# Designing an antibody Fv against a Streptomyces helix-turn-helix protein

The target is a helix-turn-helix domain-containing protein from an unclassified Streptomyces, possibly a single domain of it.

Target sequence: MPQHVPPGHLDAEQTATLLGITRGNLRILVHRGHLTASGGTDRHPHYRLEDVKALHRERAARSGHADKPERPSASSLDAQVSTV

Starting Fv: VH: EVQLQQSGPELVQPGASVKISCKTSGYSFTHDNIHWVKQSHGKSLEWIGGITPGSGGTSYKQSFKDKATLTVDKSSSTAYMELNSLTSEDSAVYYCATTFFEYWGQGTLVTVSA VL: DILLTQSPAILSVSPGERVSFSCRASQSVGFQLHWFQQRINGSPRLLIEYASSLGSGIPSRFSGSGSGTDFTLTINSVESEDIADYYCQQTRKLPITFGSGTKLEIK

A model of the two together, with the target as the first chain:
Amino acid sequence: MPQHVPPGHLDAEQTATLLGITRGNLRILVHRGHLTASGGTDRHPHYRLEDVKALHRERAARSGHADKPERPSASSLDAQVSTV
Amino acid sequence: EVQLQQSGPELVQPGASVKISCKTSGYSFTHDNIHWVKQSHGKSLEWIGGITPGSGGTSYKQSFKDKATLTVDKSSSTAYMELNSLTSEDSAVYYCATTFFEYWGQGTLVTVSA
Amino acid sequence: DILLTQSPAILSVSPGERVSFSCRASQSVGFQLHWFQQRINGSPRLLIEYASSLGSGIPSRFSGSGSGTDFTLTINSVESEDIADYYCQQTRKLPITFGSGTKLEIK
Repeated sequence: MPQHVPPGHLDAEQTATLLGITRGNLRILVHRGHLTASGGTDRHPHYRLEDVKALHRERAARSGHADKPERPSASSLDAQVSTV
Repeated sequence: EVQLQQSGPELVQPGASVKISCKTSGYSFTHDNIHWVKQSHGKSLEWIGGITPGSGGTSYKQSFKDKATLTVDKSSSTAYMELNSLTSEDSAVYYCATTFFEYWGQGTLVTVSA
Repeated sequence: DILLTQSPAILSVSPGERVSFSCRASQSVGFQLHWFQQRINGSPRLLIEYASSLGSGIPSRFSGSGSGTDFTLTINSVESEDIADYYCQQTRKLPITFGSGTKLEIK
């Protein structure tokens, strides 16, 4: 079911968007075990929404030191509106 | 359990300021943003802005940049919104909510009397 | 700003009926469209997040669909406790915006 994403799950692009990262950085996080596919195929992985939200929170806690004083970064709720 | 407890209703005169609190519990305060939302009577919800408690970083809807100021006190796990130069158009219920809007405060009624 | 247009403004249905709420965005929000219920005198309650994902503790009679600009909230079999206002919200772009709402009435 390569293009259908079940409710409560995200594909790789949606996951990267929610985390505010590139698809490449997402692959690195997955390779290092920070996020585990919940389904899909190797080429079209799916991730559980709750796992992605938990990773977002964990990353937000760790990056509270970095300050570009623009906007709260990197959630779907605080999505960056521009790339400079 | 996650709770966002807001301060009580405010009845104020035009031109005054008010500071609304949103005390959080049941989660790590620095792991979630706090959003603030306005709802005038009989009207839809309007996002005011948000604050990242870890960094103190803020984002505001443009129309609220000169009206609202968002702050946090990490030691008490409390977020604040101050509204200045109040007019009757500021009379509303104000809510705080978490990053993904999963949890909301009970609302704070602000009434700006003639 | 991304405008969210909800239609109709009022839905009036009998208990047990299937009802659908429409939300249209002025530009694509991808999957970042969420639905809230607000009962009289209550706070907003997250029903559906990311277009189709059920919020925590939300009954399975609620479902969401759509992507991009056209989104639908559906209640499979309306119950009397579903009397409320329903709002869509987008979080794709700042400022975050909400729709004008649809009031659900039960005959």

The site centers on helical residues, with hydrophobic L18 and L49 alongside basic K53 and R57. Binder residues carry H: or L: for the heavy or light chain, numbered sequentially along each, and target residues have no prefix. Initially, H:F100 lies against L18, K53, H56 and R57, while H:D32, H:E102 and L:E49 form salt bridges with the basic pair.

All structures and binding effects here, however plausible, are predictions rather than measurements. Each trial modifies the best design so far, called the reference.

## Trial 1

With H:H31S/H:G57R/L:S52T, computed binding goes up. The smaller H:S31 keeps R57 but gives up A61, and H:R57 grazes S82. L:T52 firms up a faint contact with P7, plausibly through its added methyl group. The Fv also repositions, bringing L:L94 against Q80, so no single swap can take credit. All three enter the reference.

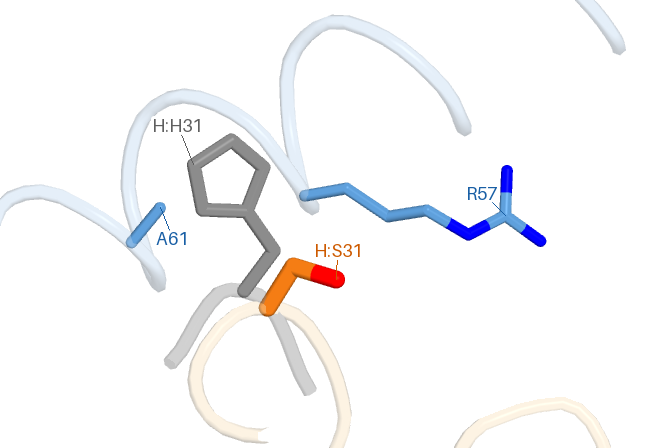
H:H31S near R57 and A61, with the old side chain gray, the new one orange and target residues blue. Each close-up shows one of several predicted models, with close polar atoms joined by dashes; the text counts only contacts that most of the models share.

## Trial 2

L:Y50V/L:T52P/L:R92V/L:L94F scores far below the reference. Beforehand, L:Y50 covers L18 and L49, L:T52 meets P7, L:R92 brushes A74 and L:L94 meets Q80. The variant cannot be placed reliably, so its contacts are unknown. Removing an aromatic ring from two leucines is one plausible cost.

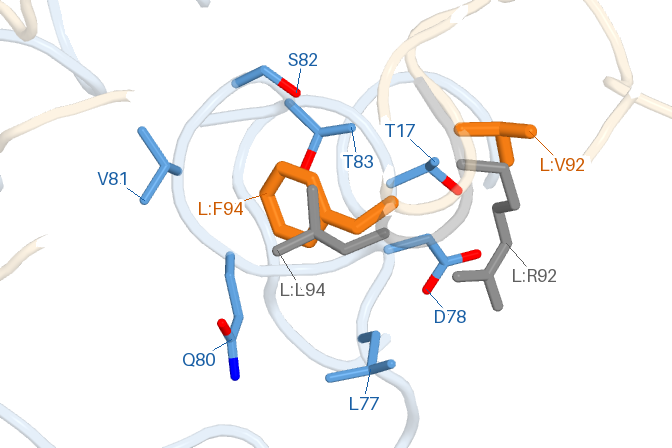
L:L94F and L:R92V, shown with T17, L77, D78 and Q80 through T83.

## Trial 3

Computed binding falls sharply with H:S59D/L:F31L/L:S53G/L:T91A. Where L:F31 spans L10, Q14 and T17, leucine reaches only Q14. L:G53 loses the serine's hydrogen bond to the G8 backbone, while H:D59 and L:A91 only skim L77 and Q80, respectively. The Fv shifts and L:L94 leaves Q80. New contacts, including a hydrogen bond from L:T52 to G8, apparently fail to compensate.

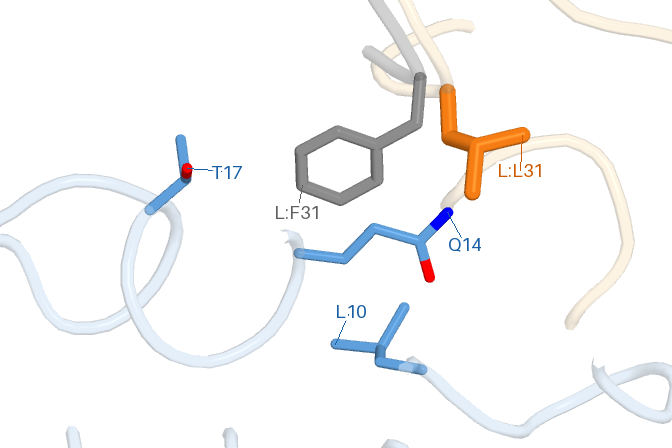
L:F31L beside L10, Q14 and T17.

## Trial 4

H:R57H/L:E49Q/L:S53M/L:T91Y lands far below the reference, with no dependable model of the complex. Glutamine lacks the charge that pairs framework residue L:E49 with K53, and methionine lacks the hydroxyl that L:S53 offers G8. Either loss could matter, as could the swaps at positions with little or no contact.

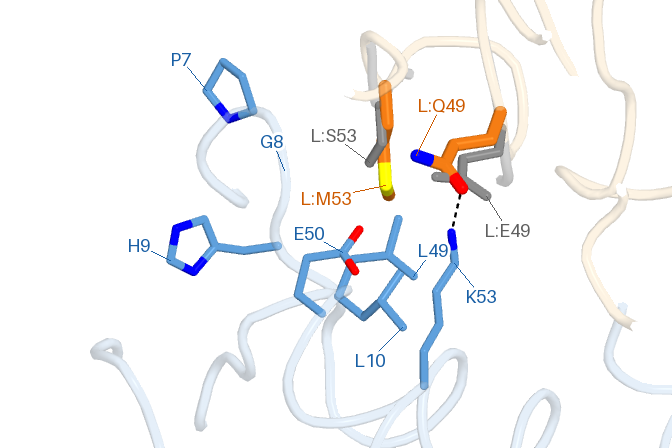
L:S53M and L:E49Q, with P7 through L10, L49, E50 and K53.

## Trial 5

L:Q32E raises computed binding and joins the reference. This CDR-L1 residue only brushes T17, before and after, so its own contacts do not explain the gain. The added charge may act indirectly, since the Fv settles differently and L:L94 trades Q80 for the hydrophobic L77.

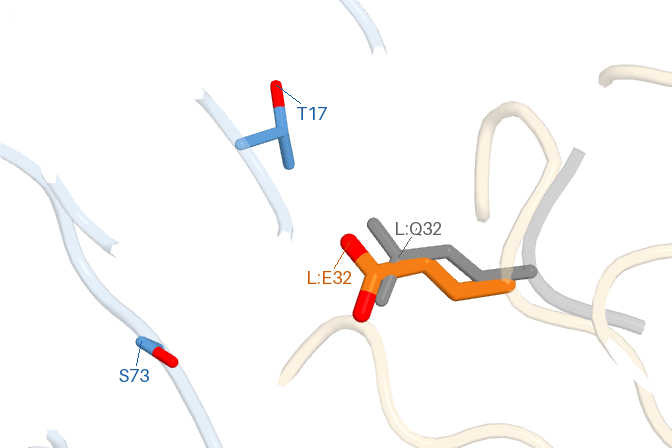
L:Q32E near T17 and S73.

## Trial 6

H:G54N leaves computed binding about level. Glycine makes no lasting contact from this CDR-H2 position, whereas asparagine hydrogen-bonds to the backbone of A60 and R62. Such bonds may merely repay the cost of displacing water. The reference keeps glycine.

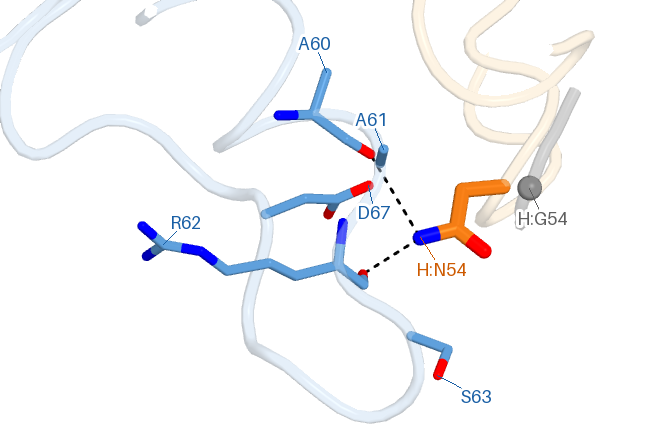
H:G54N with A60 through S63 and D67.

## Trial 7

H:T52I scores roughly even with the reference. Threonine in this CDR-H2 position grazes L77, and isoleucine, with the Fv slightly or otherwise repositioned, grazes H65, S76 and L77. The extra hydrophobic surface seems to find no snug fit, and the swap is not retained here.

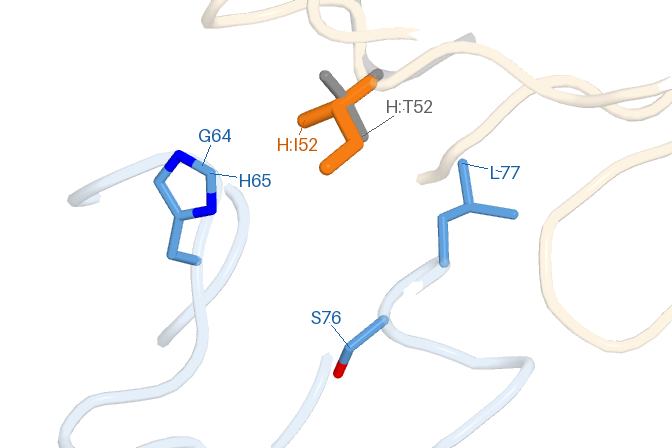
H:T52I among G64, H65, S76 and L77.

## Trial 8

L:S53R alone sends computed binding far down. Serine in this CDR-L2 position hydrogen-bonds to the G8 backbone, while the arginine variant has no trustworthy placement. A short hydroxyl side chain probably suits this close approach to the target's loop better than a long, charged one.

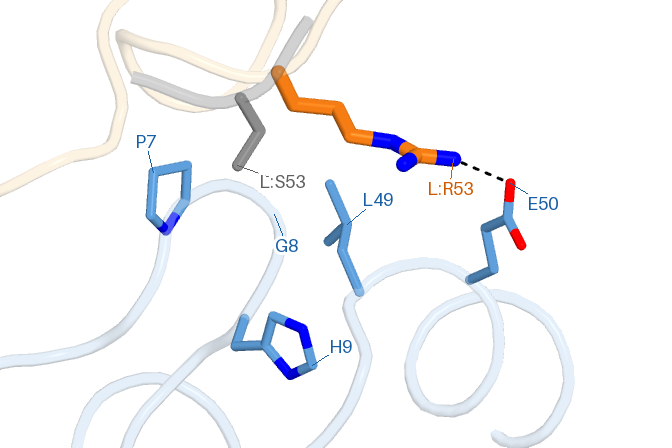
L:S53R with P7, G8, H9, L49 and E50.

## Trial 9

H:D32S/H:R57H/L:S53R also scores far below the reference, and its binding geometry is unresolved. It removes the carboxylate pairing H:D32 with R57 and replaces an arginine that skims S76 and L77. Because L:S53R is so costly alone, we learn little about the heavy-chain swaps.

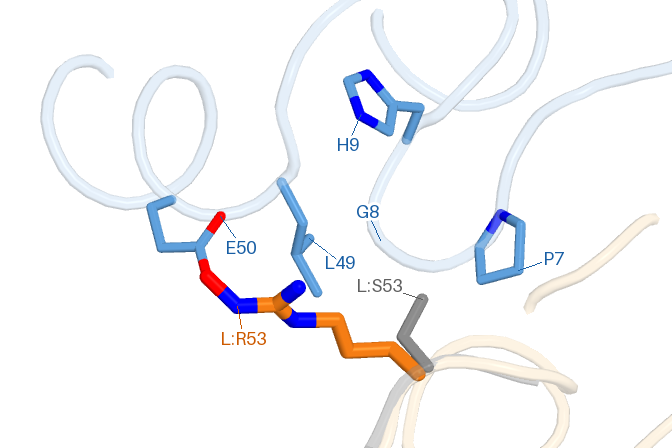
L:S53R near the P7–H9 loop, L49 and E50.

## Trial 10

Under H:R57G/H:F100L/L:T91S, computed binding drops steeply and no reliable complex emerges. In the reference, H:F100 of CDR-H3 nestles among L18, K53, H56, R57 and S75, while the other two residues make only glancing contacts. Leucine may fill that space poorly, though its effect is not isolated.

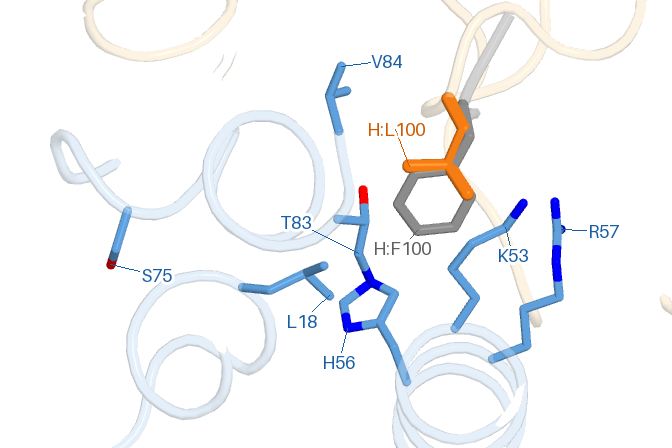
H:F100L with L18, K53, H56, R57, S75, T83 and V84.

## Trial 11

H:N33Y/L:E49Y/L:L94V scores well beneath the reference, a large drop that leaves its placement uncertain. Beforehand, H:N33 bonds to the S75 backbone and rests against L77, L:E49 pairs with K53, and L:L94 covers A74 and L77 through A79. Added bulk, lost charge and shorter reach could each contribute.

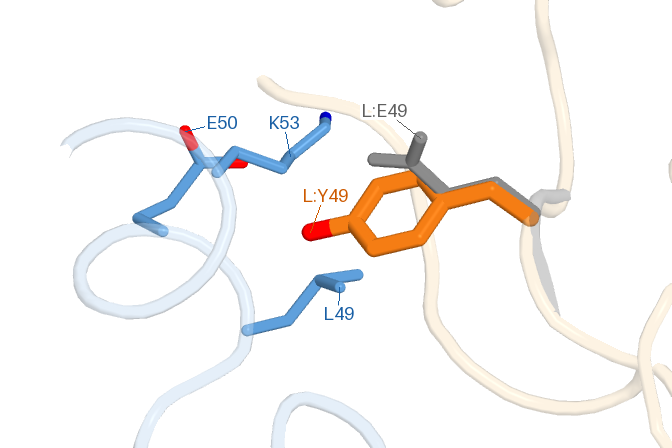
L:E49Y near L49, E50 and K53, with the variant overlaid on the earlier design's pose.

## Trial 12

Computed binding goes far down with H:N33R/H:F100W/L:S53K, and the new contacts cannot be established. Long cations replace the small residues that bond to the backbone at S75 and G8, and tryptophan enlarges the ring beside L18. Crowding is a reasonable guess, but the culprit is unknown.

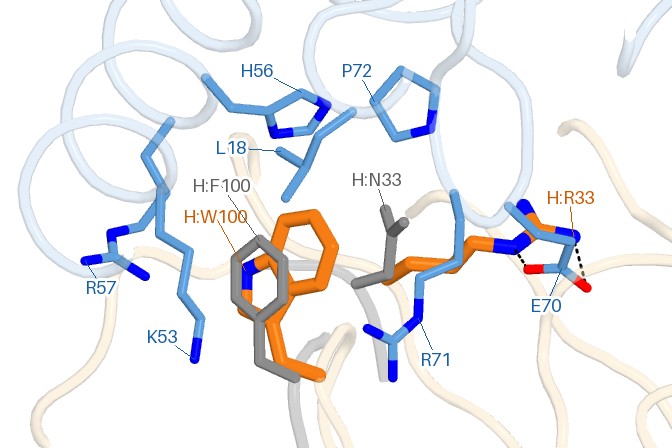
H:F100W and H:N33R with L18, K53, H56, R57 and E70 through P72.

## Trial 13

H:T52I/H:G54N/L:G30S/L:K93S scores above the reference. H:I52 now sits firmly against D67 and L77, where threonine only grazed L77. H:N54 adds hydrogen bonds to the backbone of A60 and A61. Neither light-chain position holds a steady target contact before or after.

Each heavy-chain swap is neutral alone, so they may cooperate, or the light-chain swaps may help indirectly. All four are carried forward.

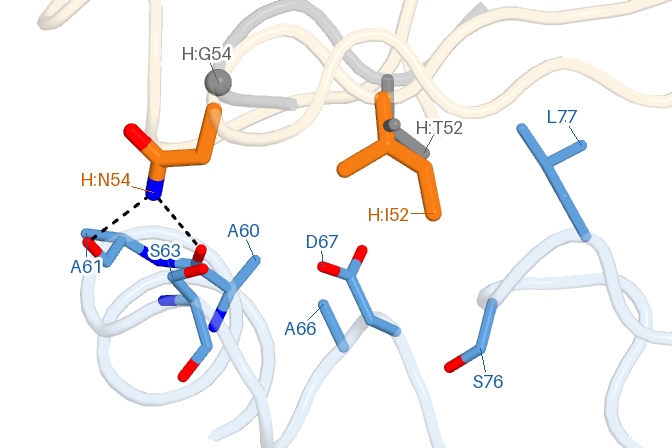
H:T52I and H:G54N with A60, A61, S63, A66, D67, S76 and L77.

## Trial 14

H:D32K/H:S55E/L:T52V lowers computed binding greatly. H:K32 puts a positive charge beside R57 in place of a salt bridge. H:E55 loses the serine's hydrogen bond to D67 and lies against G64, while L:V52 preserves the P7 contact. As the Fv moves, H:S31 leaves R57 and H:N33 leaves S75 and L77. Mismatched charges are a likely cause.

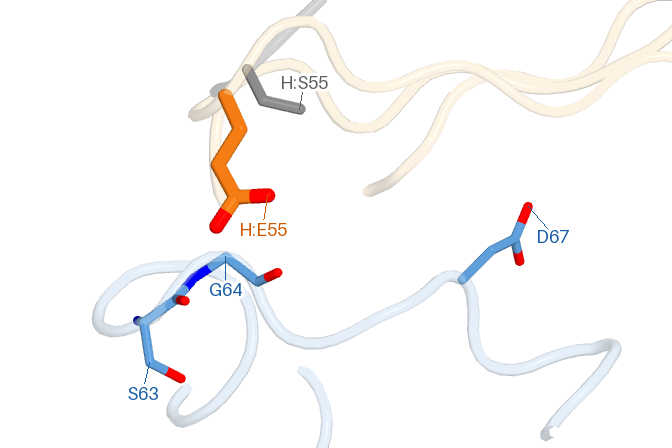
H:S55E near S63, G64 and D67.

## Trial 15

H:S31M/H:F100Y/L:L94V finishes far below the reference in computed binding. Methionine adds A61 to the R57 contact, and tyrosine keeps L18 and K53, reaches R57 and hydrogen-bonds to H56. However, L:V94 loses the leucine's hold on A74, L77 and D78, and the Fv shifts. That loss may outweigh the gains, although the swaps cannot be separated.

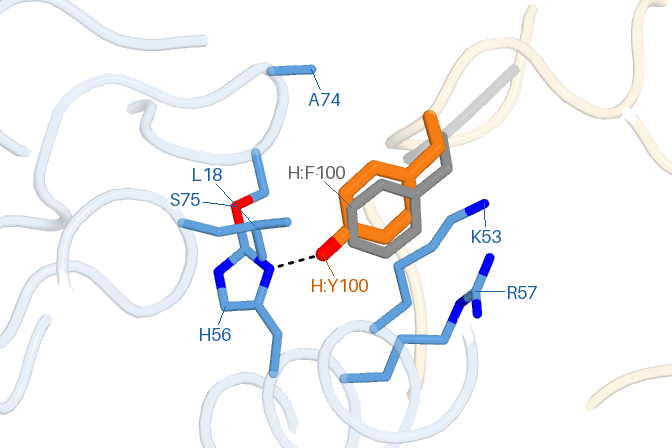
H:F100Y with L18, K53, H56, R57, A74 and S75.

## Trial 16

With H:R57G, computed binding goes down. In this reference, the CDR-H2 arginine hydrogen-bonds to the backbone of S76 and L77, whereas glycine only brushes V81 and V84. H:N33 also loses its bond to S75, despite new contacts from H:I52 to D78 and L:L94 to Q80. The arginine probably helps hold this loop in place, and it stays.

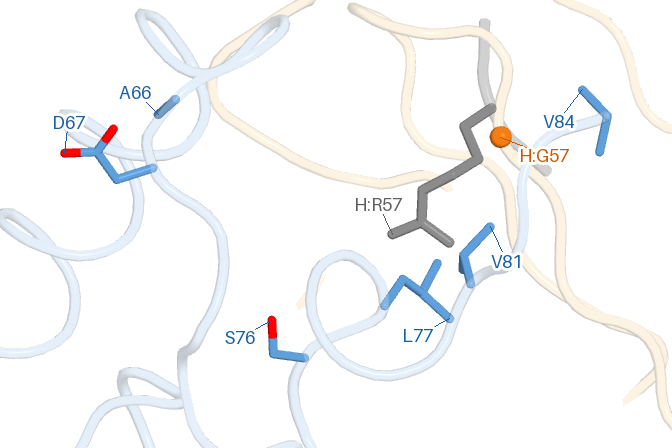
H:R57G with A66, D67, S76, L77, V81 and V84.

## What this target wants from a binder

The best design comes from trial 13. It carries H:H31S/H:T52I/H:G54N/H:G57R/L:G30S/L:Q32E/L:S52T/L:K93S, has a confidently modelled interface and scores far above the start in computed binding.

Final Fv: VH: EVQLQQSGPELVQPGASVKISCKTSGYSFTSDNIHWVKQSHGKSLEWIGGIIPNSGRTSYKQSFKDKATLTVDKSSSTAYMELNSLTSEDSAVYYCATTFFEYWGQGTLVTVSA VL: DILLTQSPAILSVSPGERVSFSCRASQSVSFELHWFQQRINGSPRLLIEYATSLGSGIPSRFSGSGSGTDFTLTINSVESEDIADYYCQQTRSLPITFGSGTKLEIK

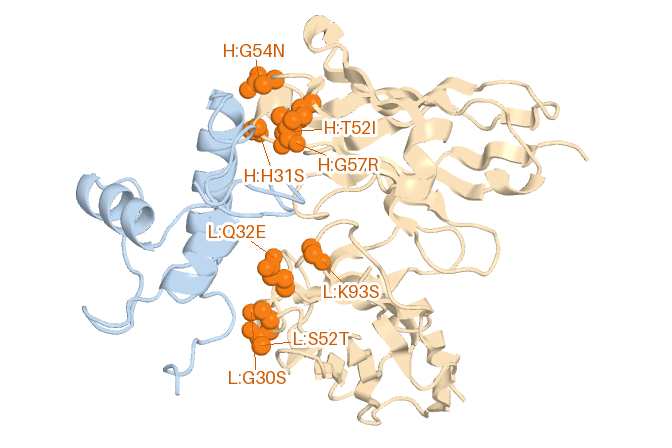
The final complex, with the target pale blue, the binder pale orange and side chains that differ from the start as orange spheres.

On the helices, the predictions favor aromatic rings flanked by acids. H:F100 and L:Y50 cover the surface around L18, and L:F31 spans L10, Q14 and T17. H:D32, H:E102 and L:E49 balance K53 and R57.

On the loops and the helix end, they favor hydrogen bonds: L:S53 to G8, H:N33 to S75, H:N54 to A60 and A61, H:S55 to D67, and H:R57 to S76 and L77. Aliphatic H:I52 and L:L94 meet L77, and L:T52 rests on P7.

Single swaps give the firmest guidance, favoring serine over arginine at L:53, arginine over glycine at H:57, and glutamate over glutamine at L:32. Combined swaps more tentatively argue against replacing the aromatics, shortening L:L94, enlarging H:N33, removing the acids that face K53 and R57, or placing like charges near R57 or D67.